The target was a CheW-like domain-containing protein from a Chloroflexota bacterium.

Target sequence: MRVIFEDVVVPDVGSLDLSVPATPEIRISAVRARQLVGIYMGNYVGLFLHGQTLDELVVREDRVYWRVPVILSRGRQGRIGIVGAVDVDADTGELMLDDLLIAEIKENARNLTTRQALEPVG

Starting binder sequence: MDELDRLLERLAKAKTEEEALEIVREIPRILSGEEWSEETLEFVYDVFLSAKEAGRDPRKALEEYIMQ

Predicted structure:
Amino acid sequence: MRVIFEDVVVPDVGSLDLSVPATPEIRISAVRARQLVGIYMGNYVGLFLHGQTLDELVVREDRVYWRVPVILSRGRQGRIGIVGAVDVDADTGELMLDDLLIAEIKENARNLTTRQALEPVG
Amino acid sequence: MDELDRLLERLAKAKTEEEALEIVREIPRILSGEEWSEETLEFVYDVFLSAKEAGRDPRKALEEYIMQ
């Protein structure tokens, strides 16, 4: 399990403050976070986009998130590659999405699909 | 009702992902006597969940995905 702290002020020298809420709640499991990402991607972005559990927990602005990689597949032929990641609020299940992230995922998927079409399927 | 429809009814009732993936494992066996990797089972389950959430026909979605 990796824990990533984002937006932290790091001093040149001295004490590093890694404070989190006193009792942060994890109500959404890593598996459920993966499912929520897969459901959203499959319905609103593309049939061949899936979530993957990658054992990363992100602490940002006093909240805790599962970071779920988004995988592009070629149906039953298997994975093509990672096209992005979505943070899922570990308490609420809210997906941290915006139009820029979705556009980036789509562009990455197009780039991988174009590259795959020029190479032997293997 | 055919065997795939019966599997999909069982899949809709699964209580855990472990149970769900064991049901998904039967799909390639019924269709062609094949085995899929654990990763492919998860991807197929994602397709099922997406269709169910959207009110789309899960069988049609799965068939579209598998034809690749």
């Amino acid at each position: 399990m990796r824990v990533i702290f984002e937006d932290v002020v790091v001093p040149d020298v001295g004490s590093l403050d890694l404070s989190v809420p006193a009792t942060p709640e994890i109500r959404i499991s890593a598996v459920r976070a993966r499912q929520l990402v897969g459901i959203y991607m499959g319905n609103y972005v593309g049939l061949f986009l899936h979530g993957q559990t990658l054992d990363e927990l992100v602490v940002r602005e006093d909240r805790v998130y599962w970071r779920v990689p988004v995988i592009l597949s070629r149906g039953r032929q298997g994975r093509i590659g990672i096209v992005g990641a979505v943070d899922v609020d570990a308490d609420t299940g809210e997906l941290m999405l915006d139009d820029l992230l979705i556009a980036e995922i789509k562009e990455n998927a197009r780039n991988l699909t174009t590259r795959q079409a020029l190479e032997p399927v293997g | 009702m055919d065997e795939l429809d019966r599997l999909l009814e069982r899949l809709a009732k699964a209580k855990t992902e472990e149970e769900a993936l064991e049901i998904v494992r039967e799909i390639p066996r019924i269709l062609s006597g094949e085995e899929w990797s654990e990763e492919t089972l998860e991807f197929v389950y994602d397709v099922f969940l997406s269709a169910k959430e959207a009110g789309r026909d899960p069988r049609k979605a799965l068939e579209e995905y598998i034809m690749q």

All structures and binding effects here are model predictions, and experiments might show something different.

## Design 1: Pro28 to Val

The first design changed Pro28 to Val in the binder's second helix, where the proline made no steady contact with the target. Predicted affinity increased, and this became the current lead.

Val28 made no steady contact either, but elsewhere the binder's Trp36 settled against the target's Gly75 while a few other packing contacts dropped away. Proline interrupts a helix's backbone hydrogen bonds, so replacing it may have helped indirectly, through the fold.

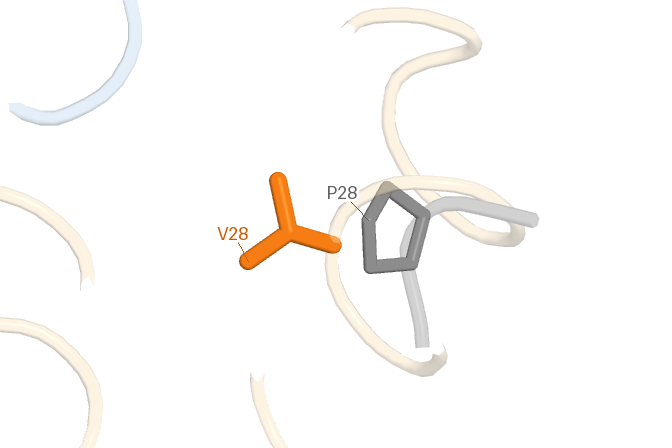
Pro28 to Val, with no target residue near enough to draw; close-ups show the old side chain in gray, the new in orange and target residues in blue. Dashes in these pictures mark polar contacts in a single prediction; a bond that most other predictions lack is treated as absent in the text.

## Design 2: Leu49 to Lys, Arg56 to Gln

Leu49, in the binder's third helix, rested on the target's Gln35 and Ile39, and Arg56, in the following loop, hydrogen-bonded to the target's Asn43. With Leu49 changed to Lys and Arg56 to Gln, computed binding went down sharply.

Lys49 put a positive charge near the target's Arg34, Gln56 only grazed Asn43, and the binder's Glu17 lost its contacts. Charge repulsion and lost packing were plausible causes, though the two changes could not be separated.

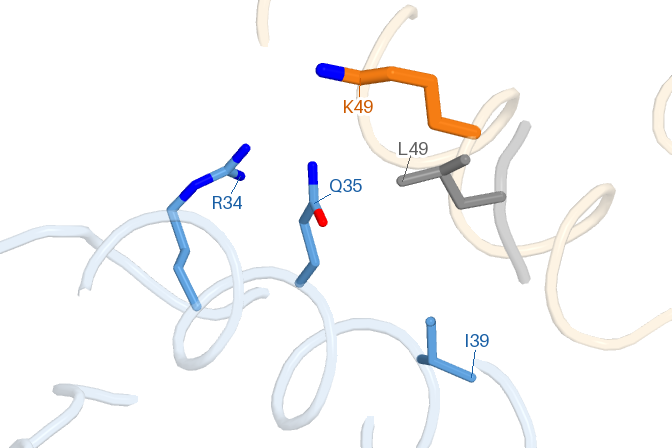
Leu49 to Lys, with the target's Arg34, Gln35 and Ile39.

## Design 3: Phe43 to Ala, Asp46 to Ser

This design changed Phe43 to Ala and Asp46 to Ser, both in the third helix. Phe43 had lain against the target's His50, Ile71 and Ser73, while Asp46 formed a salt bridge with its Arg34. Predicted affinity stayed about level, and neither change was kept.

Ala43 reached only His50, and Ser46 brushed the target's Gly38, Ile39 and His50. Either the lost contacts mattered little, or one change offset the other.

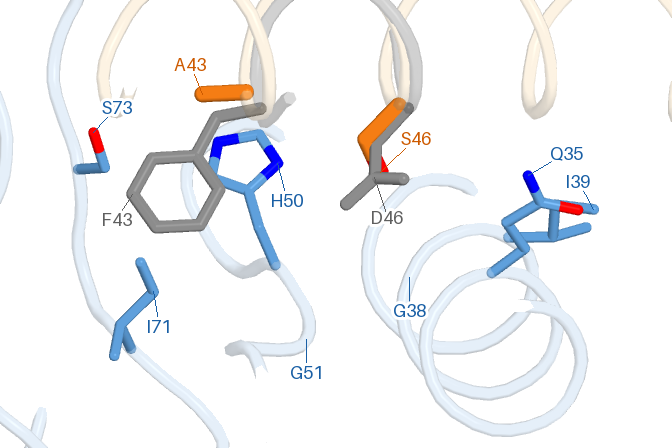
Phe43 to Ala and Asp46 to Ser, with target residues including Gly38, Ile39, His50, Ile71 and Ser73.

## Design 4: Asp46 to Tyr

Next came Asp46 to Tyr alone, replacing the binder residue that paired with the target's Arg34. The change was expected to hurt badly.

Tyr46 leaned on the target's Gln35, and the binder's Glu17 lost its hold on Val31, Arg34 and Gln35. Since serine had been tolerated here, the ring's bulk seemed a likelier cause than the missing charge.

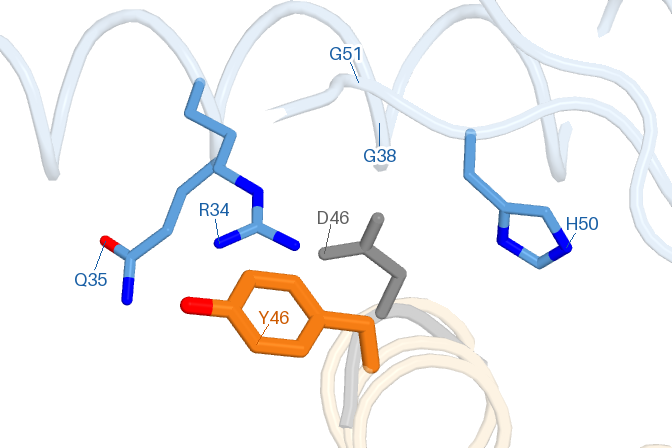
Asp46 to Tyr, with target residues including Arg34, Gln35 and Gly38.

## Design 5: Glu39 to Lys, Leu49 to Lys

Two changes in the third helix, Glu39 to Lys and Leu49 to Lys, came together. Glu39 had hydrogen-bonded to the target's Gln52 and paired with its Arg79, while Leu49 covered Gln35 and Ile39. Computed binding fell steeply.

Lys39 found no steady partner, Lys49 again sat near the target's Arg34, and the binder's Glu17 again let go. Both lysines probably suited this arginine-rich surface poorly.

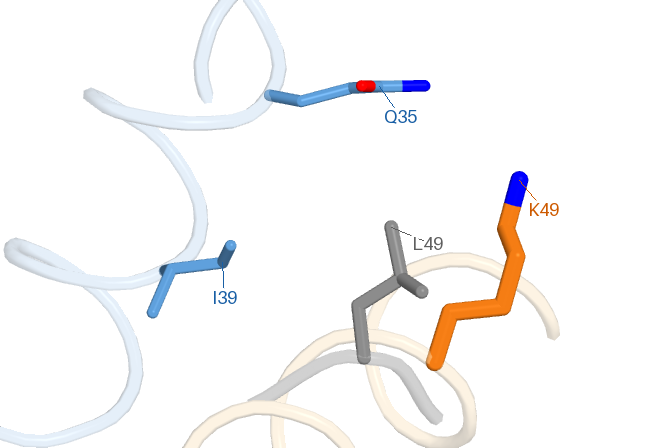
Leu49 to Lys, with the target's Gln35 and Ile39.

## Design 6: Asp46 to Ser, Ala61 to Leu

Here Asp46 to Ser was joined by Ala61 to Leu. Asp46 had its salt bridge to the target's Arg34, whereas Ala61, in the fourth helix, had no steady target contact. The pair was expected to help, and both changes entered the current lead.

Ser46 touched the target only lightly and Leu61 made no steady contact, but the binder's Val47 and Glu64 now packed against the target's Leu47, and Ser50 gained a hydrogen bond to the backbone of its Ile39. The helices may have seated better, though neither change could claim the credit alone.

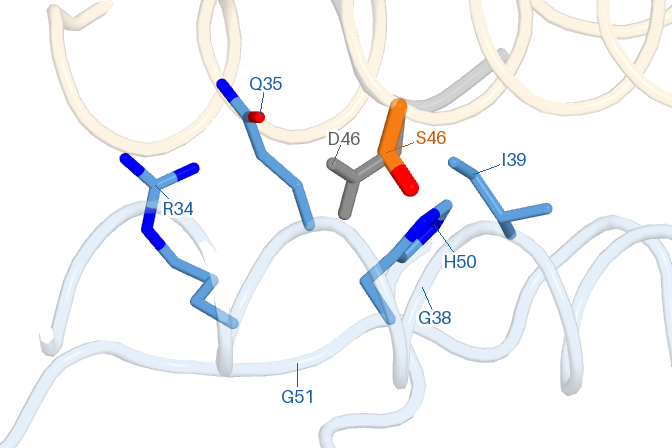
Asp46 to Ser, with target residues including Arg34, Gly38, Ile39 and His50.

## Design 7: Glu53 to Asp

The binder's Glu53, in the third helix, lay against the target's Ile39. Changing Glu53 to Asp left predicted affinity essentially unchanged, and the current lead stood.

Asp53 kept both the contact and the negative charge, which suggested that the extra length was dispensable.

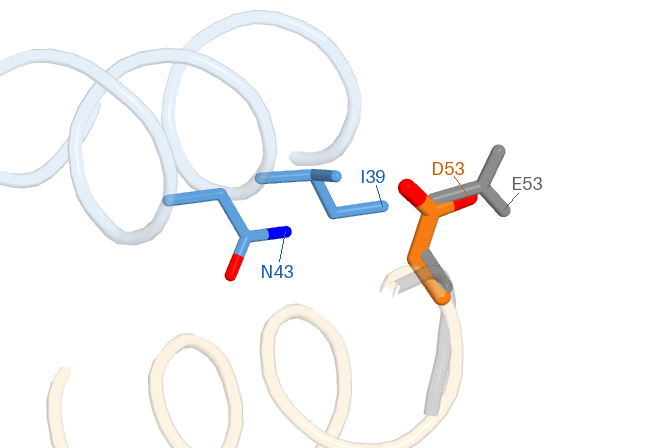
Glu53 to Asp, with the target's Ile39 and Asn43.

## Design 8: Glu34 to Asp, Arg56 to Phe

Two binder loop residues changed, Glu34 to Asp and Arg56 to Phe. Glu34 had packed against the target's Arg76 and formed a salt bridge with it, and Arg56 had hydrogen-bonded to its Asn43. Predicted affinity decreased greatly.

Asp34 kept the salt bridge without the packing, while Phe56, which has no side-chain hydrogen-bond donor, lost steady contact. Either loss could have contributed.

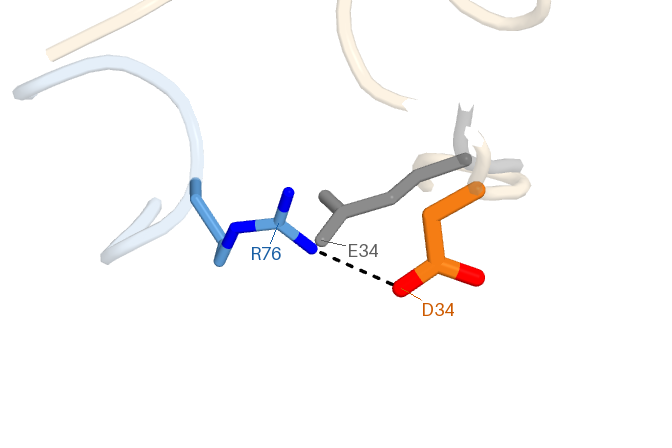
Glu34 to Asp, with the target's Arg76.

## Design 9: Glu17 to Asp, Leu49 to Asp

Glu17, in the binder's second helix, paired with the target's Arg34 and hydrogen-bonded to Gln35, which Leu49 also touched along with Ile39. The changes Glu17 to Asp and Leu49 to Asp sent computed binding far down.

Asp17 apparently fell short of its partners. Asp49 hydrogen-bonded to Gln35 but gave up the packing, and the binder's Ser50 lost its bonds to the backbone of the target's Gly38 and Ile39. With both charges now tried at position 49, the loss of a nonpolar side chain looked like a shared problem.

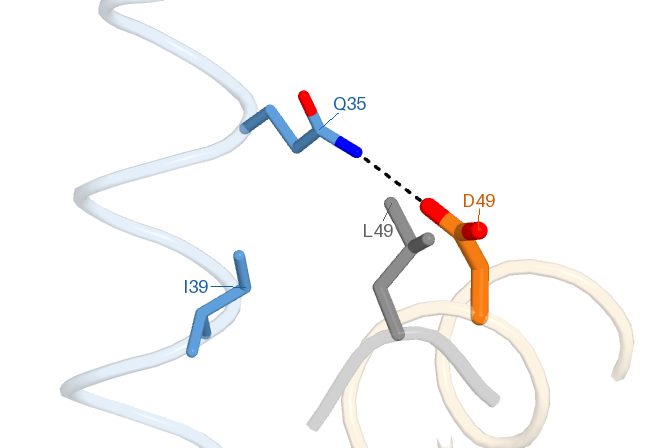
Leu49 to Asp, with the target's Gln35 and Ile39.

## Design 10: Glu42 to His, Leu49 to Arg

This design combined Glu42 to His with Leu49 to Arg in the third helix. Glu42 had just skimmed the target's Arg34, and Leu49 sat on its Gln35 and Ile39. Together they were expected to hurt severely.

His42 had no steady contact, Arg49 hardly reached Gln35, and the binder's Glu17 lost its salt bridge. Every charged replacement for Leu49 had accompanied a large predicted loss, pointing to a need for hydrophobic packing, although each came with a second change.

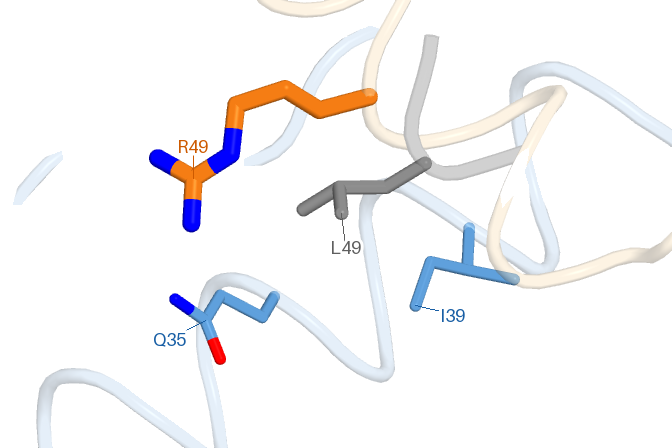
Leu49 to Arg, with the target's Gln35 and Ile39.

## Design 11: Glu42 to Ile, Ser50 to Met

The binder's Ser50 sat against the target's Gly42 and hydrogen-bonded to the backbone of Gly38 and Ile39, while Glu42 lightly touched the target's Arg34. With Glu42 changed to Ile and Ser50 to Met, computed binding went down.

Ile42 packed against Arg34. Met50 spread over the target's Gly42, Asn43 and Leu47 but lacked serine's hydroxyl bonds. It may have been too large for a spot so close to the target's helix, though it was not tested alone.

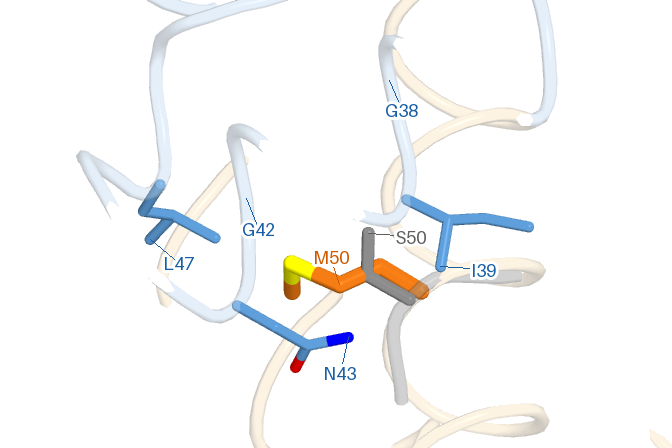
Ser50 to Met, with the target's Gly38, Ile39, Gly42, Asn43 and Leu47.

## Design 12: Glu17 to Tyr

Changing Glu17 to Tyr replaced the binder residue that held the target's Arg34 by a salt bridge and Gln35 by a hydrogen bond. Predicted affinity decreased.

Tyr17 made only glancing contact with Arg34. Taken with the earlier aspartate, this suggested that the position needed both negative charge and glutamate's reach.

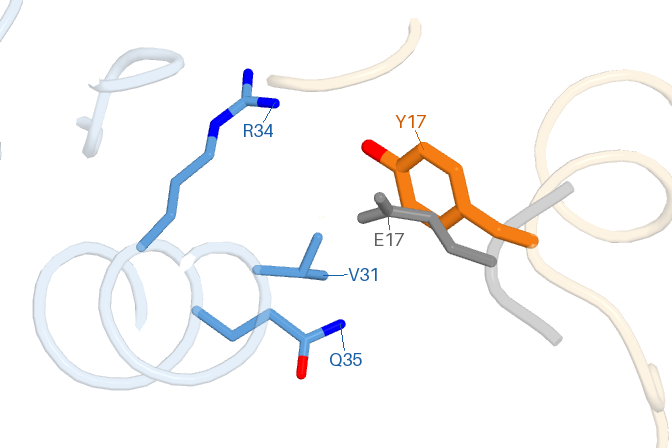
Glu17 to Tyr, with the target's Val31, Arg34 and Gln35.

## Design 13: Ser50 to Ala

Ser50 to Ala removed the binder hydroxyl that bonded to the backbone of the target's Gly38 and Ile39. Computed binding held about steady, so the current lead kept its serine.

Ala50 nestled against the target's Ile39 and Gly42 and retained the backbone hydrogen bond to Asn43. Small size thus seemed more important here than the hydroxyl.

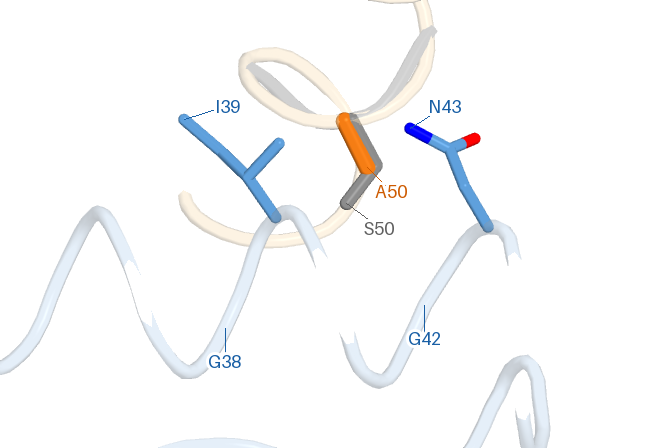
Ser50 to Ala, with the target's Gly38, Ile39, Gly42 and Asn43.

## Design 14: Glu42 to Asp, Glu64 to Leu

Glu42, at the edge of the target's Arg34, changed to Asp, and Glu64, which rested on the target's Leu47 from the fourth helix, changed to Leu. The combination was expected to hurt a great deal.

Both new residues kept much the same contacts, and the binder's Ser50 lost its bond to the backbone of the target's Ile39. The contacts did not explain so large a drop.

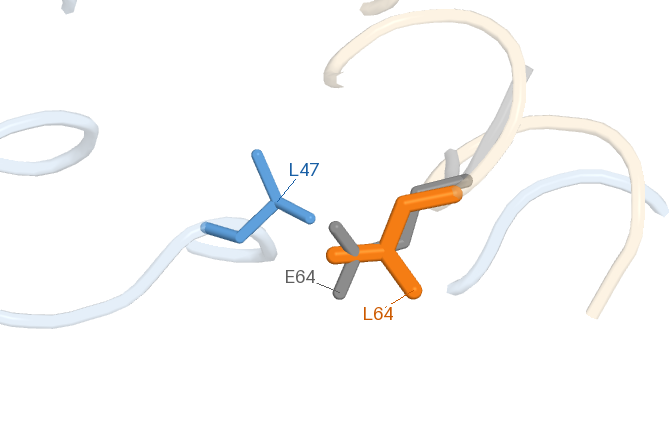
Glu64 to Leu, with the target's Leu47.

## Design 15: Glu39 to Ile, Arg56 to Lys

The next changes were Glu39 to Ile and Arg56 to Lys. Glu39 had engaged the target's Gln52 and Arg79, and Arg56 its Asn43. Computed binding declined.

Lys56 preserved the hydrogen bond, but Ile39 on the binder made no steady contact. As with the earlier lysine at position 39, losing the acidic group was a plausible cause, though Lys56 may have shared the blame.

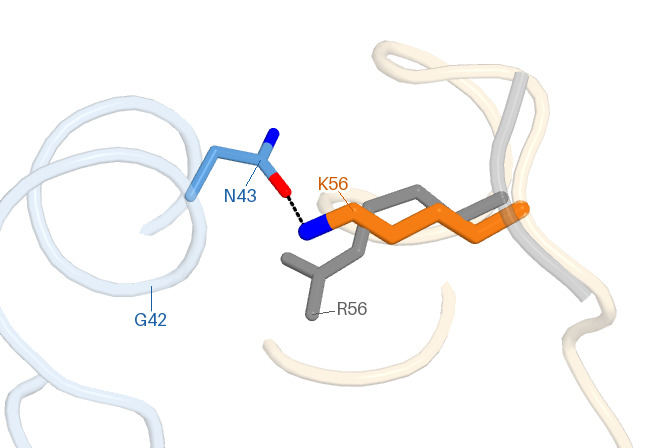
Arg56 to Lys, with the target's Gly42 and Asn43.

## Design 16: Glu53 to Arg

Glu53 to Arg reversed the charge of a binder residue lying on the target's Ile39. Predicted affinity dropped sharply.

Arg53 still touched Ile39, while the binder's Glu34 stopped packing against the target's Arg76. Because aspartate had been tolerated, the likely problem was added bulk or positive charge near a target helix that carries several arginines.

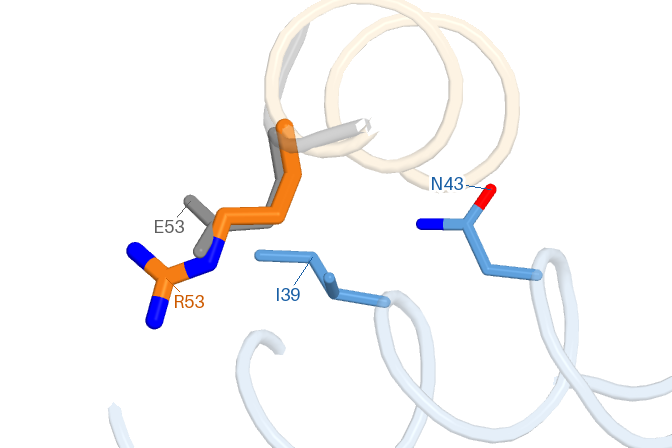
Glu53 to Arg, with the target's Ile39 and Asn43.

## Design 17: Trp36 to Phe

The binder's Trp36 reached from a loop to lie on the target's Gly75 and Arg76. Changing Trp36 to Phe was expected to hurt.

Phe36 touched the same two residues, so the contacts gave no clear explanation. Its smaller ring may simply have covered them less fully.

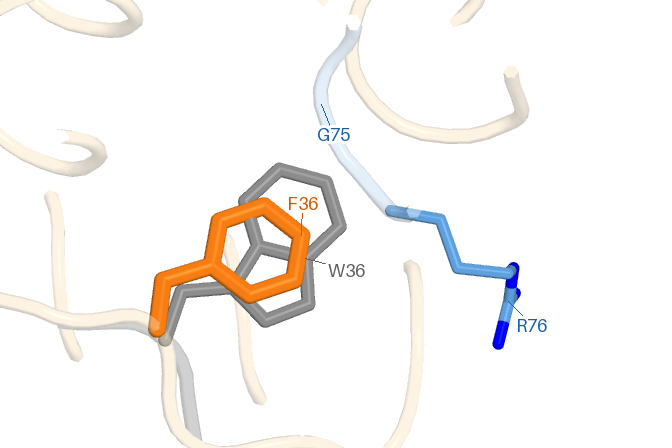
Trp36 to Phe, with the target's Gly75 and Arg76.

## Design 18: Gln68 to Ala

Gln68, the binder's last residue, made only faint contact with the target's Phe48 and Arg74. Gln68 to Ala made no real difference to computed binding and was not kept.

Ala68 packed against Phe48, but this terminal position appeared to contribute little with either side chain.

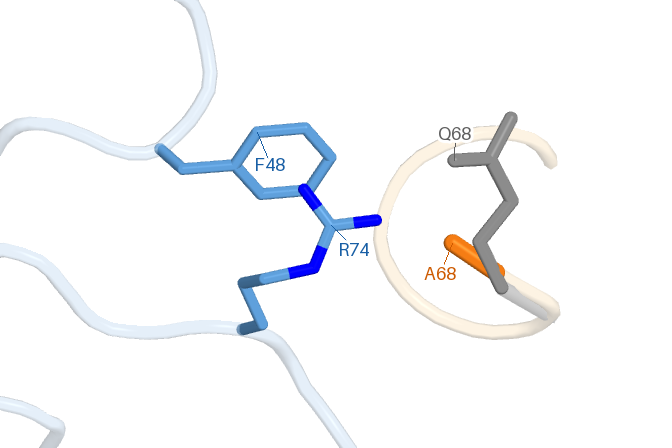
Gln68 to Ala, with the target's Phe48 and Arg74.

## Design 19: Glu42 to Ile, Ala54 to Gly

This design changed Glu42 to Ile and Ala54 to Gly, both in the third helix. The old residues had only grazed the target, at Arg34 and Asn43 respectively. Predicted affinity increased, and both changes joined the current lead.

Ile42 packed against Arg34, whose side chain has a nonpolar stretch, and Gly54 remained barely in touch with Asn43. The binder's Arg56 gained a hydrogen bond to the backbone of the target's Gly42, while Ser50 traded its hydroxyl bonds for packing on the target's Ile39. The isoleucine's packing or the room left by glycine could have helped, but neither was tested alone.

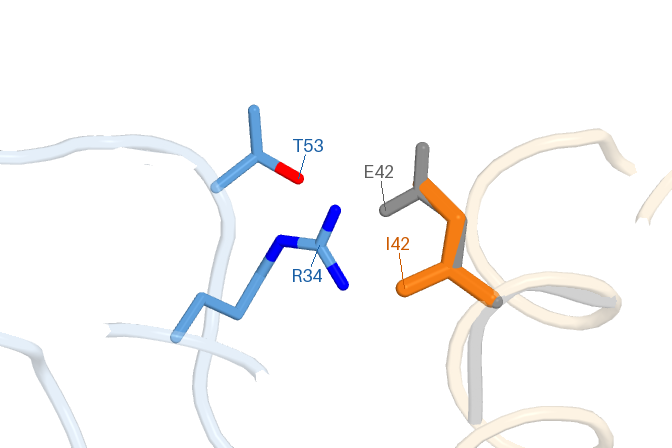
Glu42 to Ile, with the target's Arg34 and Thr53.

## The final binder and what the target wants

Design 19 was the best overall, carrying Pro28 to Val, Glu42 to Ile, Asp46 to Ser, Ala54 to Gly and Ala61 to Leu. Its predicted binding was far better than the starting binder's, and its interface was modelled with confidence.

Final binder sequence: MDELDRLLERLAKAKTEEEALEIVREIVRILSGEEWSEETLIFVYSVFLSAKEGGRDPRKLLEEYIMQ

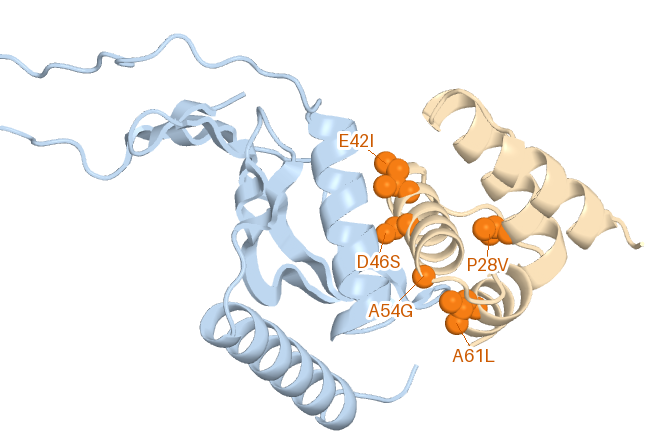
The final complex, with the target in pale blue, the binder in pale orange and side chains that differ from the start as orange spheres.

The predictions favored acidic binder residues facing the target's arginines: Glu17 at Arg34, most clearly, along with Glu39 at Arg79 and Glu34 at Arg76. They also favored nonpolar packing, with the binder's Leu49 on the target's Gln35 and Ile39, Trp36 on Gly75 and Arg76, and possibly Ile42 on Arg34. Arg56 supplied hydrogen bonds around the target's Asn43. The binder's Phe43 and Tyr65 covered the region around the target's His50, and Val47 and Glu64 met its Leu47, though none was tested alone.

Along the binder's third helix, the predictions favored small side chains at positions 46 and 50 and an acidic one at 53. They argued against bulk at 46 and probably 50, arginine at 53 and, from paired changes, either charge at 49 or loss of the acid at 39.